# Side-chain changes in a minibinder against a major intrinsic protein

The target was a major intrinsic protein from a viral metagenome.

Target sequence: MLPYIAEFLGSLLFFGTIAFSGNVVYVIASFAVVQGLIGKISGGHINPAVSLWAWGSGKIPTATLGMYVAAQVGAALTVVMLQSVA

Starting binder: SKNLDIVFKNLDKLRDKIADLGEKGDPESDMKAIRIIIKADVALPKVMKKTSDPDELAARLAASLNEIVAEAEADN

Structure prediction before any mutation:
């Protein structure tokens, strides 16, 4: 449960920084922070393409891929909704 | 830079704390780890809205992460 919530919260921070800051330095900083916070517990994928690569490489099972992608997409949709009310 | 060194030191502390909490595997420890991550999600946007100067950003990140470290250590 913790790794999936970590992927959601990490993705939320990263995608939110992209959407609301528009500054490459802040985006890079947010990525570094996310990797530092969640990298050991979830792998810090925060990207469906990264999780797909990990699955295709035999690093994670299919169930983990599905849950990670759901968390990451859910975070992206949350950011989209936040932009619509800004 | 000195501020960047502090940022990485605080991130190392938080990474280790979050990993230790996750290794315990009980719901209470998992919630403590989640709270630390949420605190970062709340704090970091505030830091990023205040300045675009990289050295000032590093200083503000170091301070924000230091507060999160202190709260995590007090919650032991």
């Amino acid at each position: 449960m913790l790794p999936y919530i970590a992927e959601f919260l990490g993705s939320l921070l990263f995608f939110g920084t992209i959407a609301f800051s528009g500054n490459v330095v802040y985006v890079i900083a947010s990525f570094a922070v996310v990797q530092g916070l969640i990298g050991k517990i979830s792998g810090g994928h925060i990207n469906p393409a990264v999780s797909l690569w990990a699955w295709g490489s035999g690093k994670i099972p299919t169930a983990t891929l599905g849950m990670y992608v759901a968390a990451q997409v859910g975070a992206a949709l949350t950011v989209v909704m936040l932009q619509s009310v800004a | 830079s000195k501020n960047l060194d502090i940022v990485f030191k605080n991130l190392d502390k938080l990474r280790d704390k979050i990993a230790d909490l996750g290794e315990k595997g009980d719901p209470e420890s998992d919630m403590k780890a989640i709270r630390i991550i949420i605190k970062a999600d709340v704090a970091l946007p505030k830091v990023m809205k205040k300045t675009s100067d990289p050295d000032e950003l590093a200083a503000r990140l170091a301070a924000s992460l230091n507060e999160i470290v202190a709260e995590a250590e007090a919650d032991n």

All structures and shifts in binding were computed, and none was measured experimentally.

## Ile18Val

Ile18, on the binder's first helix, lay against target Leu37 and Ile41. In the model, Ile18Val appeared to leave the binder worse at binding, so the starting sequence remained the working design. Valine reached Ile41 but no longer Leu37. The missing methyl group probably mattered, since new contacts elsewhere, including a salt bridge from binder Asp16 to target Lys40, did not compensate.

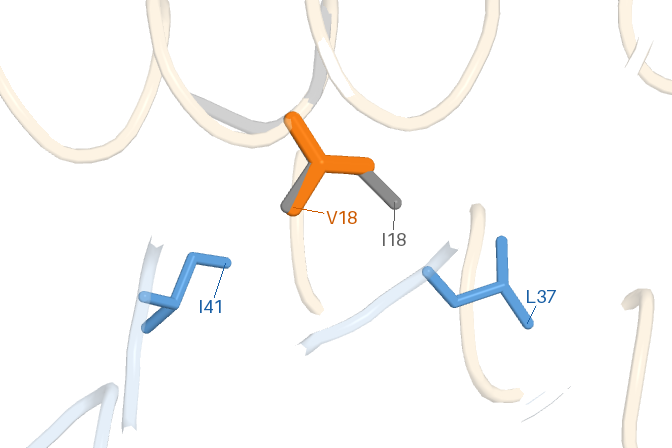
Ile18Val, with the old side chain in gray, the new one in orange, and target Leu37 and Ile41 in blue. Only one of the repeated predictions is pictured each time, with dashes for its possible hydrogen bonds; only those that persist from model to model count as bonds in the text.

## Ile18Val/Ile37Arg

This mutant paired the same valine with a change at Ile37, which extended from the binder's second helix to target Leu9 and Ile38. Predicted target engagement was greatly reduced relative to the working design. The binder could not be placed reliably. As valine alone had cost less, the likely extra burden was a long, charged arginine among hydrocarbon side chains.

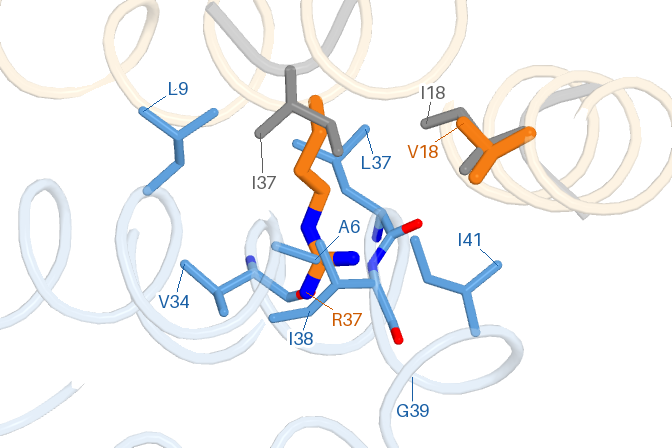
Ile18Val/Ile37Arg laid onto the earlier design's pose, near target Leu9, Leu37, Ile38 and Ile41.

## Asp41Met

Asp41, a turn further along the binder's second helix, rested on target Leu9. Basically, Asp41Met pushed predicted binding downward. Methionine would seem a natural partner for leucine, but the mutant had no dependable binding mode, so contacts could not explain the loss.

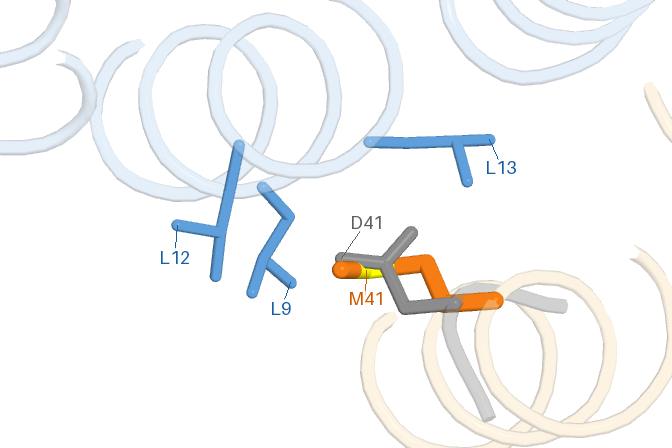
Asp41Met beside target Leu9, Leu12 and Leu13.

## Asp41Glu

Here the binder's aspartate against target Leu9 was lengthened by a methylene, keeping its charge. As modelled, Asp41Glu made for a poorer binder. Glutamate touched both Leu9 and Leu13 of the target, while binder Pro45 lost its contact with Leu13. Drawing a carboxylate further across these leucines may have cost more than the added packing returned.

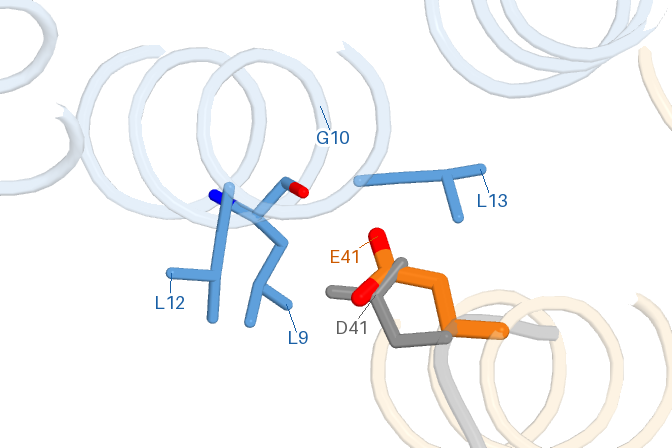
Asp41Glu with target Leu9, Gly10, Leu12 and Leu13.

## Ile34Trp

Ile34, also on the binder's second helix, sat against Leu2 and Ile5 near the target's N terminus. The computed effect of Ile34Trp was a steep drop in engagement. No convincing complex emerged, perhaps because the broad, rigid indole could not fit where isoleucine had.

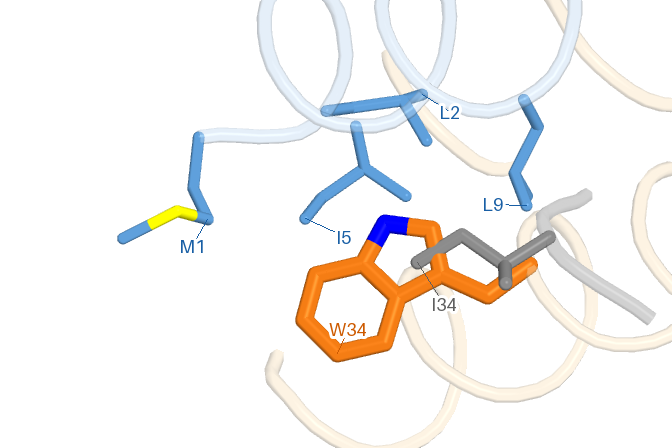
Ile34Trp near target Met1, Leu2, Ile5 and Leu9.

## Leu44Tyr

Leu44, on the binder's second helix, touched target Val33. Leu44Tyr moved predicted binding upward, and this mutant became the working design. Tyrosine kept that contact, spread onto target Leu13, Ala29 and Ser30, and hydrogen bonded to the backbone of target Tyr26 and Ser30. Nearby, binder Pro45 gave up Leu13 and binder Met48 gave up Ala29 and Ser30, while binder Leu61 gained Val33. The site probably suited a ring that could cover nonpolar surface while delivering a hydroxyl to the main chain.

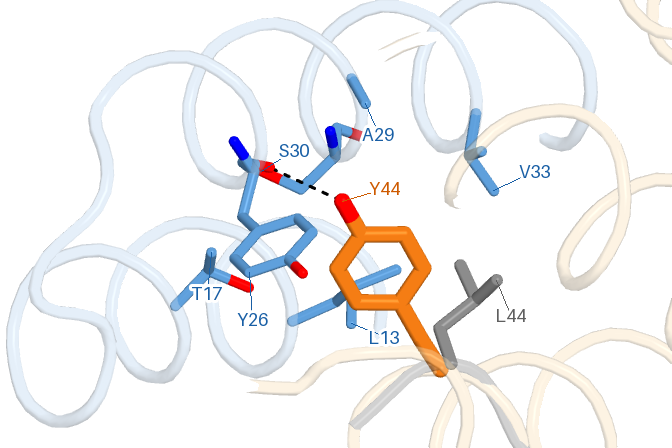
Leu44Tyr among target Leu13, Tyr26, Ala29, Ser30 and Val33.

## Gly22Phe/Ser52Tyr

In the binder, Gly22 on the first helix only grazed target Leu2, and the loop residue Ser52 just brushed target Asn23. In the model, Gly22Phe/Ser52Tyr appeared to leave the binder much worse at binding than the working design. Its position on the target became uncertain. Either ring might have crowded the edge of the interface, but their effects could not be separated.

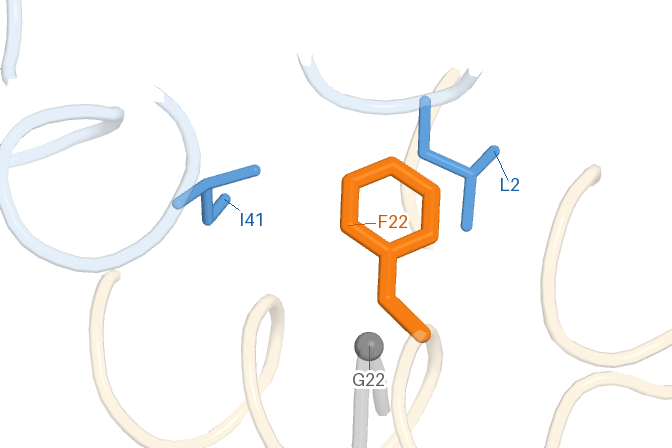
Gly22Phe with target Leu2 and Ile41.

## Ile18Ser/Ile37Val

Binder Ile18 contacted target Leu37 and Ile41, while binder Ile37 now met target Ala6, Leu9 and Ile38. Predicted engagement with Ile18Ser/Ile37Val fell far below that of the working design. There was no trustworthy arrangement to inspect. Both changes removed hydrophobic bulk, and the earlier valine had already suggested that position 18 tolerated trimming poorly.

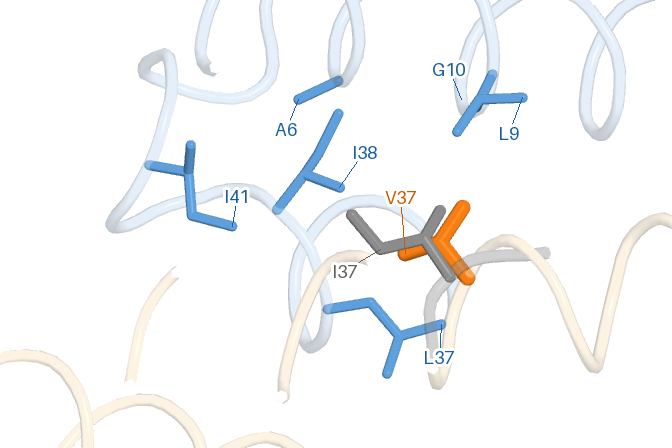
Ile37Val among target Ala6, Leu9, Leu37 and Ile38.

## Arg15Val/Asp41Phe

Arg15, on the binder's first helix, leaned on target Lys40, and binder Asp41 still met target Leu9. Together, Arg15Val/Asp41Phe drove expected binding sharply down. The chains found no well-defined fit. A branched valine in the helix or a bulky ring at position 41 could have been responsible, but neither was tested alone.

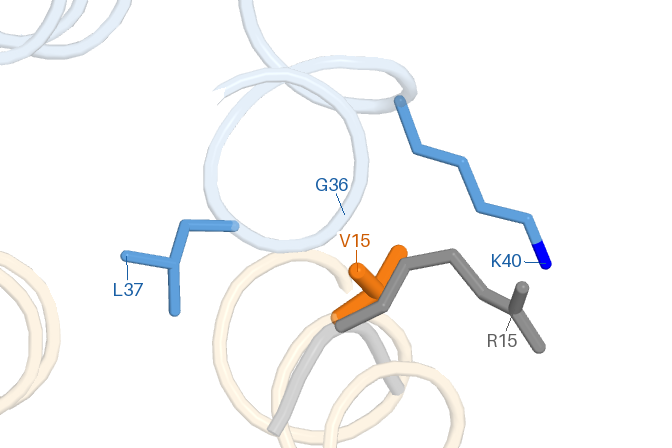
Arg15Val beside target Gly36, Leu37 and Lys40.

## Leu14Ala/Ala19Pro

On the binder's first helix, Leu14 lay against target Leu37 and Ala19 against target Lys40. As modelled, Leu14Ala/Ala19Pro left the design far less able to bind. No reliable contacts could be read. Alanine shed most of leucine's packing surface and proline tends to disrupt helices, so either was a plausible cause.

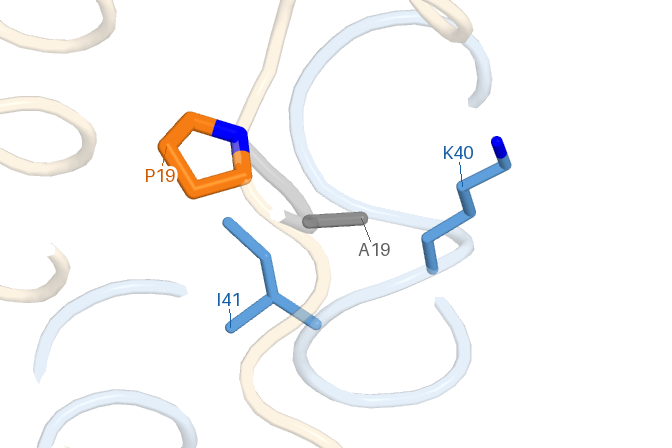
Ala19Pro next to target Lys40 and Ile41.

## Asp41Gln

This change replaced binder Asp41, against target Leu9, with a longer, neutral amide. Its predicted effect on engagement was a large reduction relative to the working design. The binder's placement was doubtful, which left unexplained why removing a charge beside a leucine fared so badly in this sequence.

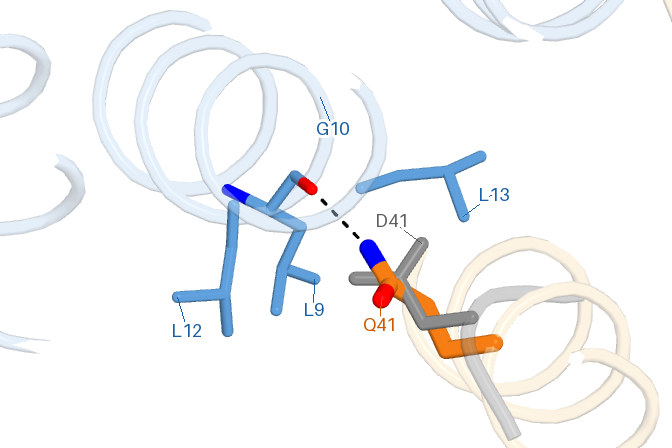
Asp41Gln with target Leu9, Gly10, Leu12 and Leu13.

## Ala33Tyr

Ala33, on the binder's second helix, made contact with target Leu2. Put simply, Ala33Tyr sent computed binding a long way down. The mutant did not settle into a credible complex. Alanine often sits where helices approach closely, and there was probably no room for a ring.

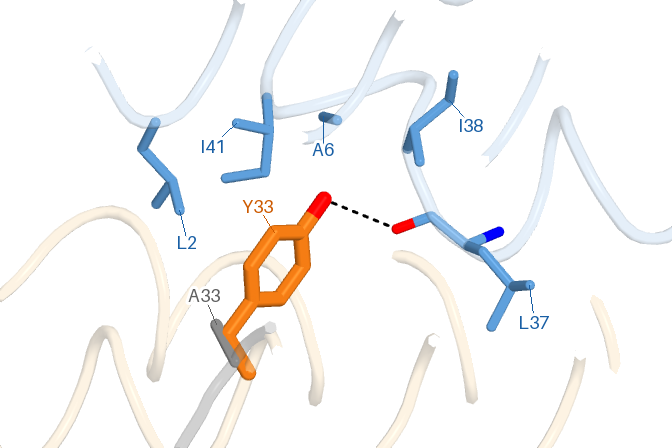
Ala33Tyr among target Leu2, Ala6, Leu37, Ile38 and Ile41.

## Ile37Trp/Lys49Trp

Binder Ile37 nestled against target Ala6, Leu9 and Ile38, whereas Lys49, late in the same binder helix, had no consistent partner. In the model, Ile37Trp/Lys49Trp appeared to weaken binding severely. The bound orientation was unresolved. Overfilling the site at position 37 seemed the likelier cause, although every replacement there had come with a second change.

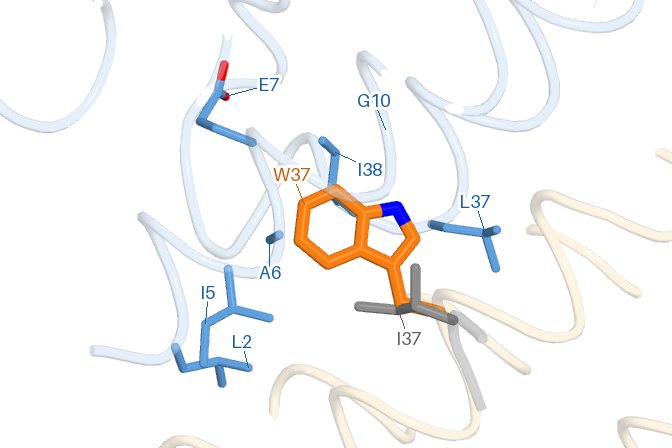
Ile37Trp laid onto the earlier design's pose, near target Ile5, Ala6, Gly10 and Ile38.

## Arg15Gly/Pro45Ile

Binder Arg15 lay against target Lys40, and Pro45, within the binder's second helix, no longer had a steady contact. With Arg15Gly/Pro45Ile, predicted engagement was greatly improved, and both changes joined Tyr44 in the working design.

Ile45 packed against target Leu13, while Gly15 only skimmed target Gly36, Leu37 and Lys40. Binder Asp12 gained a salt bridge to Lys40, binder Ala40 reached Leu37, and binder Asp41 shifted from target Leu9 to Leu13. Binder Leu61 let go of target Val33. Replacing proline may have regularized the helix while adding hydrophobic surface, and removing arginine may have relieved repulsion near the lysine. The credit could not be divided between them.

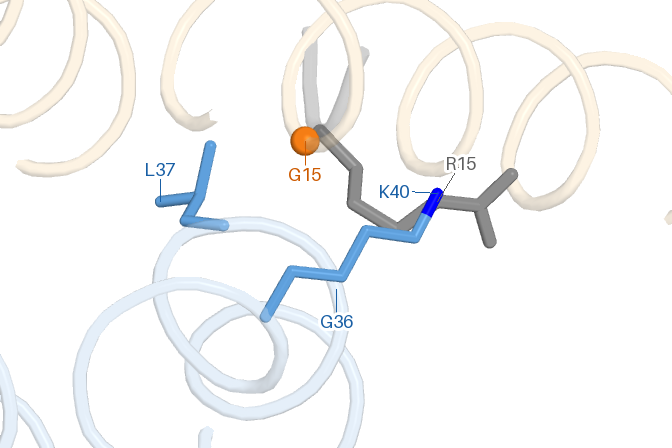
Arg15Gly beside target Gly36, Leu37 and Lys40.

## Asp12Glu/Asp41Ile

Asp12, on the binder's first helix, formed the salt bridge to target Lys40, and binder Asp41 touched target Leu13. Basically, Asp12Glu/Asp41Ile left predicted binding about where it was, and the working design was kept. Glu12 held no steady contact. The new isoleucine covered target Leu9 and Leu13, but binder Ile45 lost Leu13, so gains and losses may have cancelled.

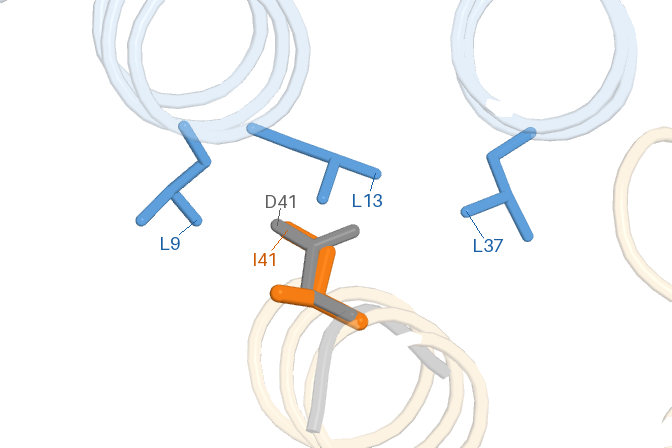
Asp41Ile with target Leu9, Leu13 and Leu37.

## Ile38Val/Thr51Tyr

Ile38, on the binder's second helix, rested on target Leu9, and Thr51, in the following loop, made a backbone hydrogen bond to target Tyr26. In the model, Ile38Val/Thr51Tyr appeared to leave the binder worse at holding its target. Both interactions survived, but binder Tyr44 lost target Val33 and binder Pro54 lost target Val25. That suggested a shift in how the binder was seated, which either change could have caused.

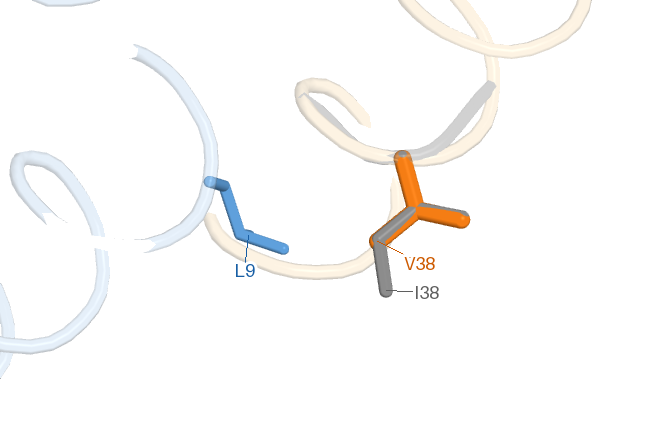
Ile38Val beside target Leu9.

## Asp41Gln/Val47Ala

Binder Asp41 lay against target Leu13, while Val47, further along the binder's second helix, made no lasting contact. Asp41Gln/Val47Ala improved computed engagement, and the mutant became the working design. Gln41 retained Leu13 and added a hydrogen bond to the backbone of target Leu9, while Ala47 still had no steady partner.

An amide can donate a hydrogen bond where a carboxylate cannot, which may have helped. Yet Asp41Gln alone had fared very poorly earlier, so any benefit apparently depended on Gly15, Ile45 or Ala47. An indirect gain from the alanine itself could not be excluded.

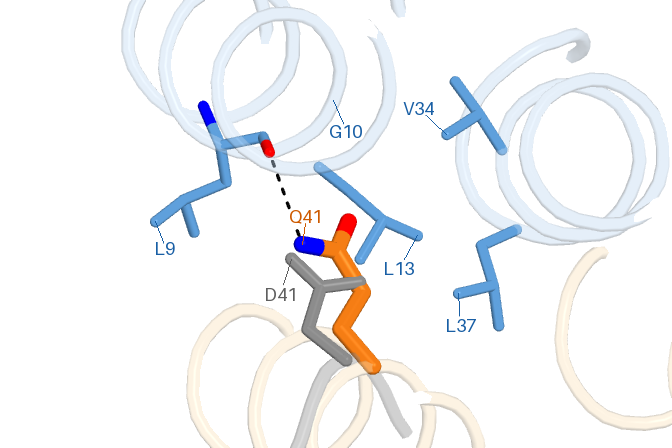
Asp41Gln among target Leu9, Gly10, Leu13, Val34 and Leu37.

## Gln41Lys/Ala47Thr

Binder Gln41 bonded to the backbone of target Leu9 and touched target Leu13, while binder Ala47 had no regular contact. Gln41Lys/Ala47Thr pushed predicted binding steeply downward. Lysine kept Leu13 but lost the hydrogen bond, Thr47 found no steady partner, and binder Tyr44 slipped off target Val33. Trading that bond for a charge among leucines was a likely cost, though threonine may have contributed.

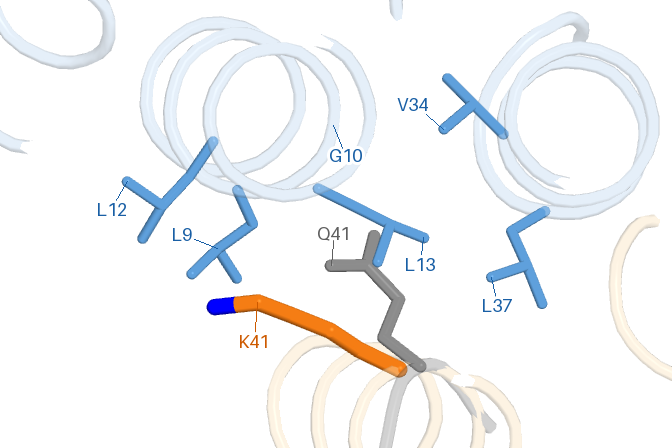
Gln41Lys among target Leu9, Leu12, Leu13, Val34 and Leu37.

## Arg15Gly/Asp41Gln/Leu44Tyr/Pro45Ile/Val47Ala

The best design overall carried these five changes. It had a confidently modelled interface and was predicted to bind far better than the starting binder.

Final binder: SKNLDIVFKNLDKLGDKIADLGEKGDPESDMKAIRIIIKAQVAYIKAMKKTSDPDELAARLAASLNEIVAEAEADN

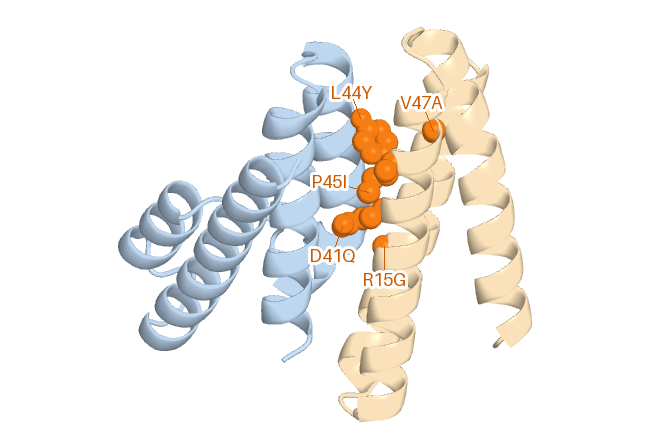
The whole final complex, with the target in pale blue, the binder in pale orange, and side chains that differ from the start as orange spheres.

## What this target wanted from a binder

The predictions favored closely fitted aliphatic side chains against the target's hydrophobic helices. Binder Leu11, Leu14 and Ile18 covered the patch around target Leu37, while binder Ala33, Ile34, Ile37 and Ile38 covered target Leu2, Ile5, Leu9 and Ile38. Tyrosine at binder position 44, combining broad packing with a hydrogen bond to the target backbone, was the only gain isolated to a single change. Gly15 with Ile45, and then Gln41 with Ala47, were favored as pairs, placing an aliphatic side chain and a neutral amide on target Leu13. Acidic binder residues 12 and 16 paired with target Lys40, and the binder backbone at 48, 51 and 52 held target Tyr26.

The predictions disfavored large rings at binder positions 33 and 34 and a shorter side chain at 18. Less certainly, because the changes were paired, they argued against replacing binder Ile37, putting proline in an interface helix, or placing lysine at 41. Position 41 depended strongly on context, and glutamine was favored there only alongside the other retained changes.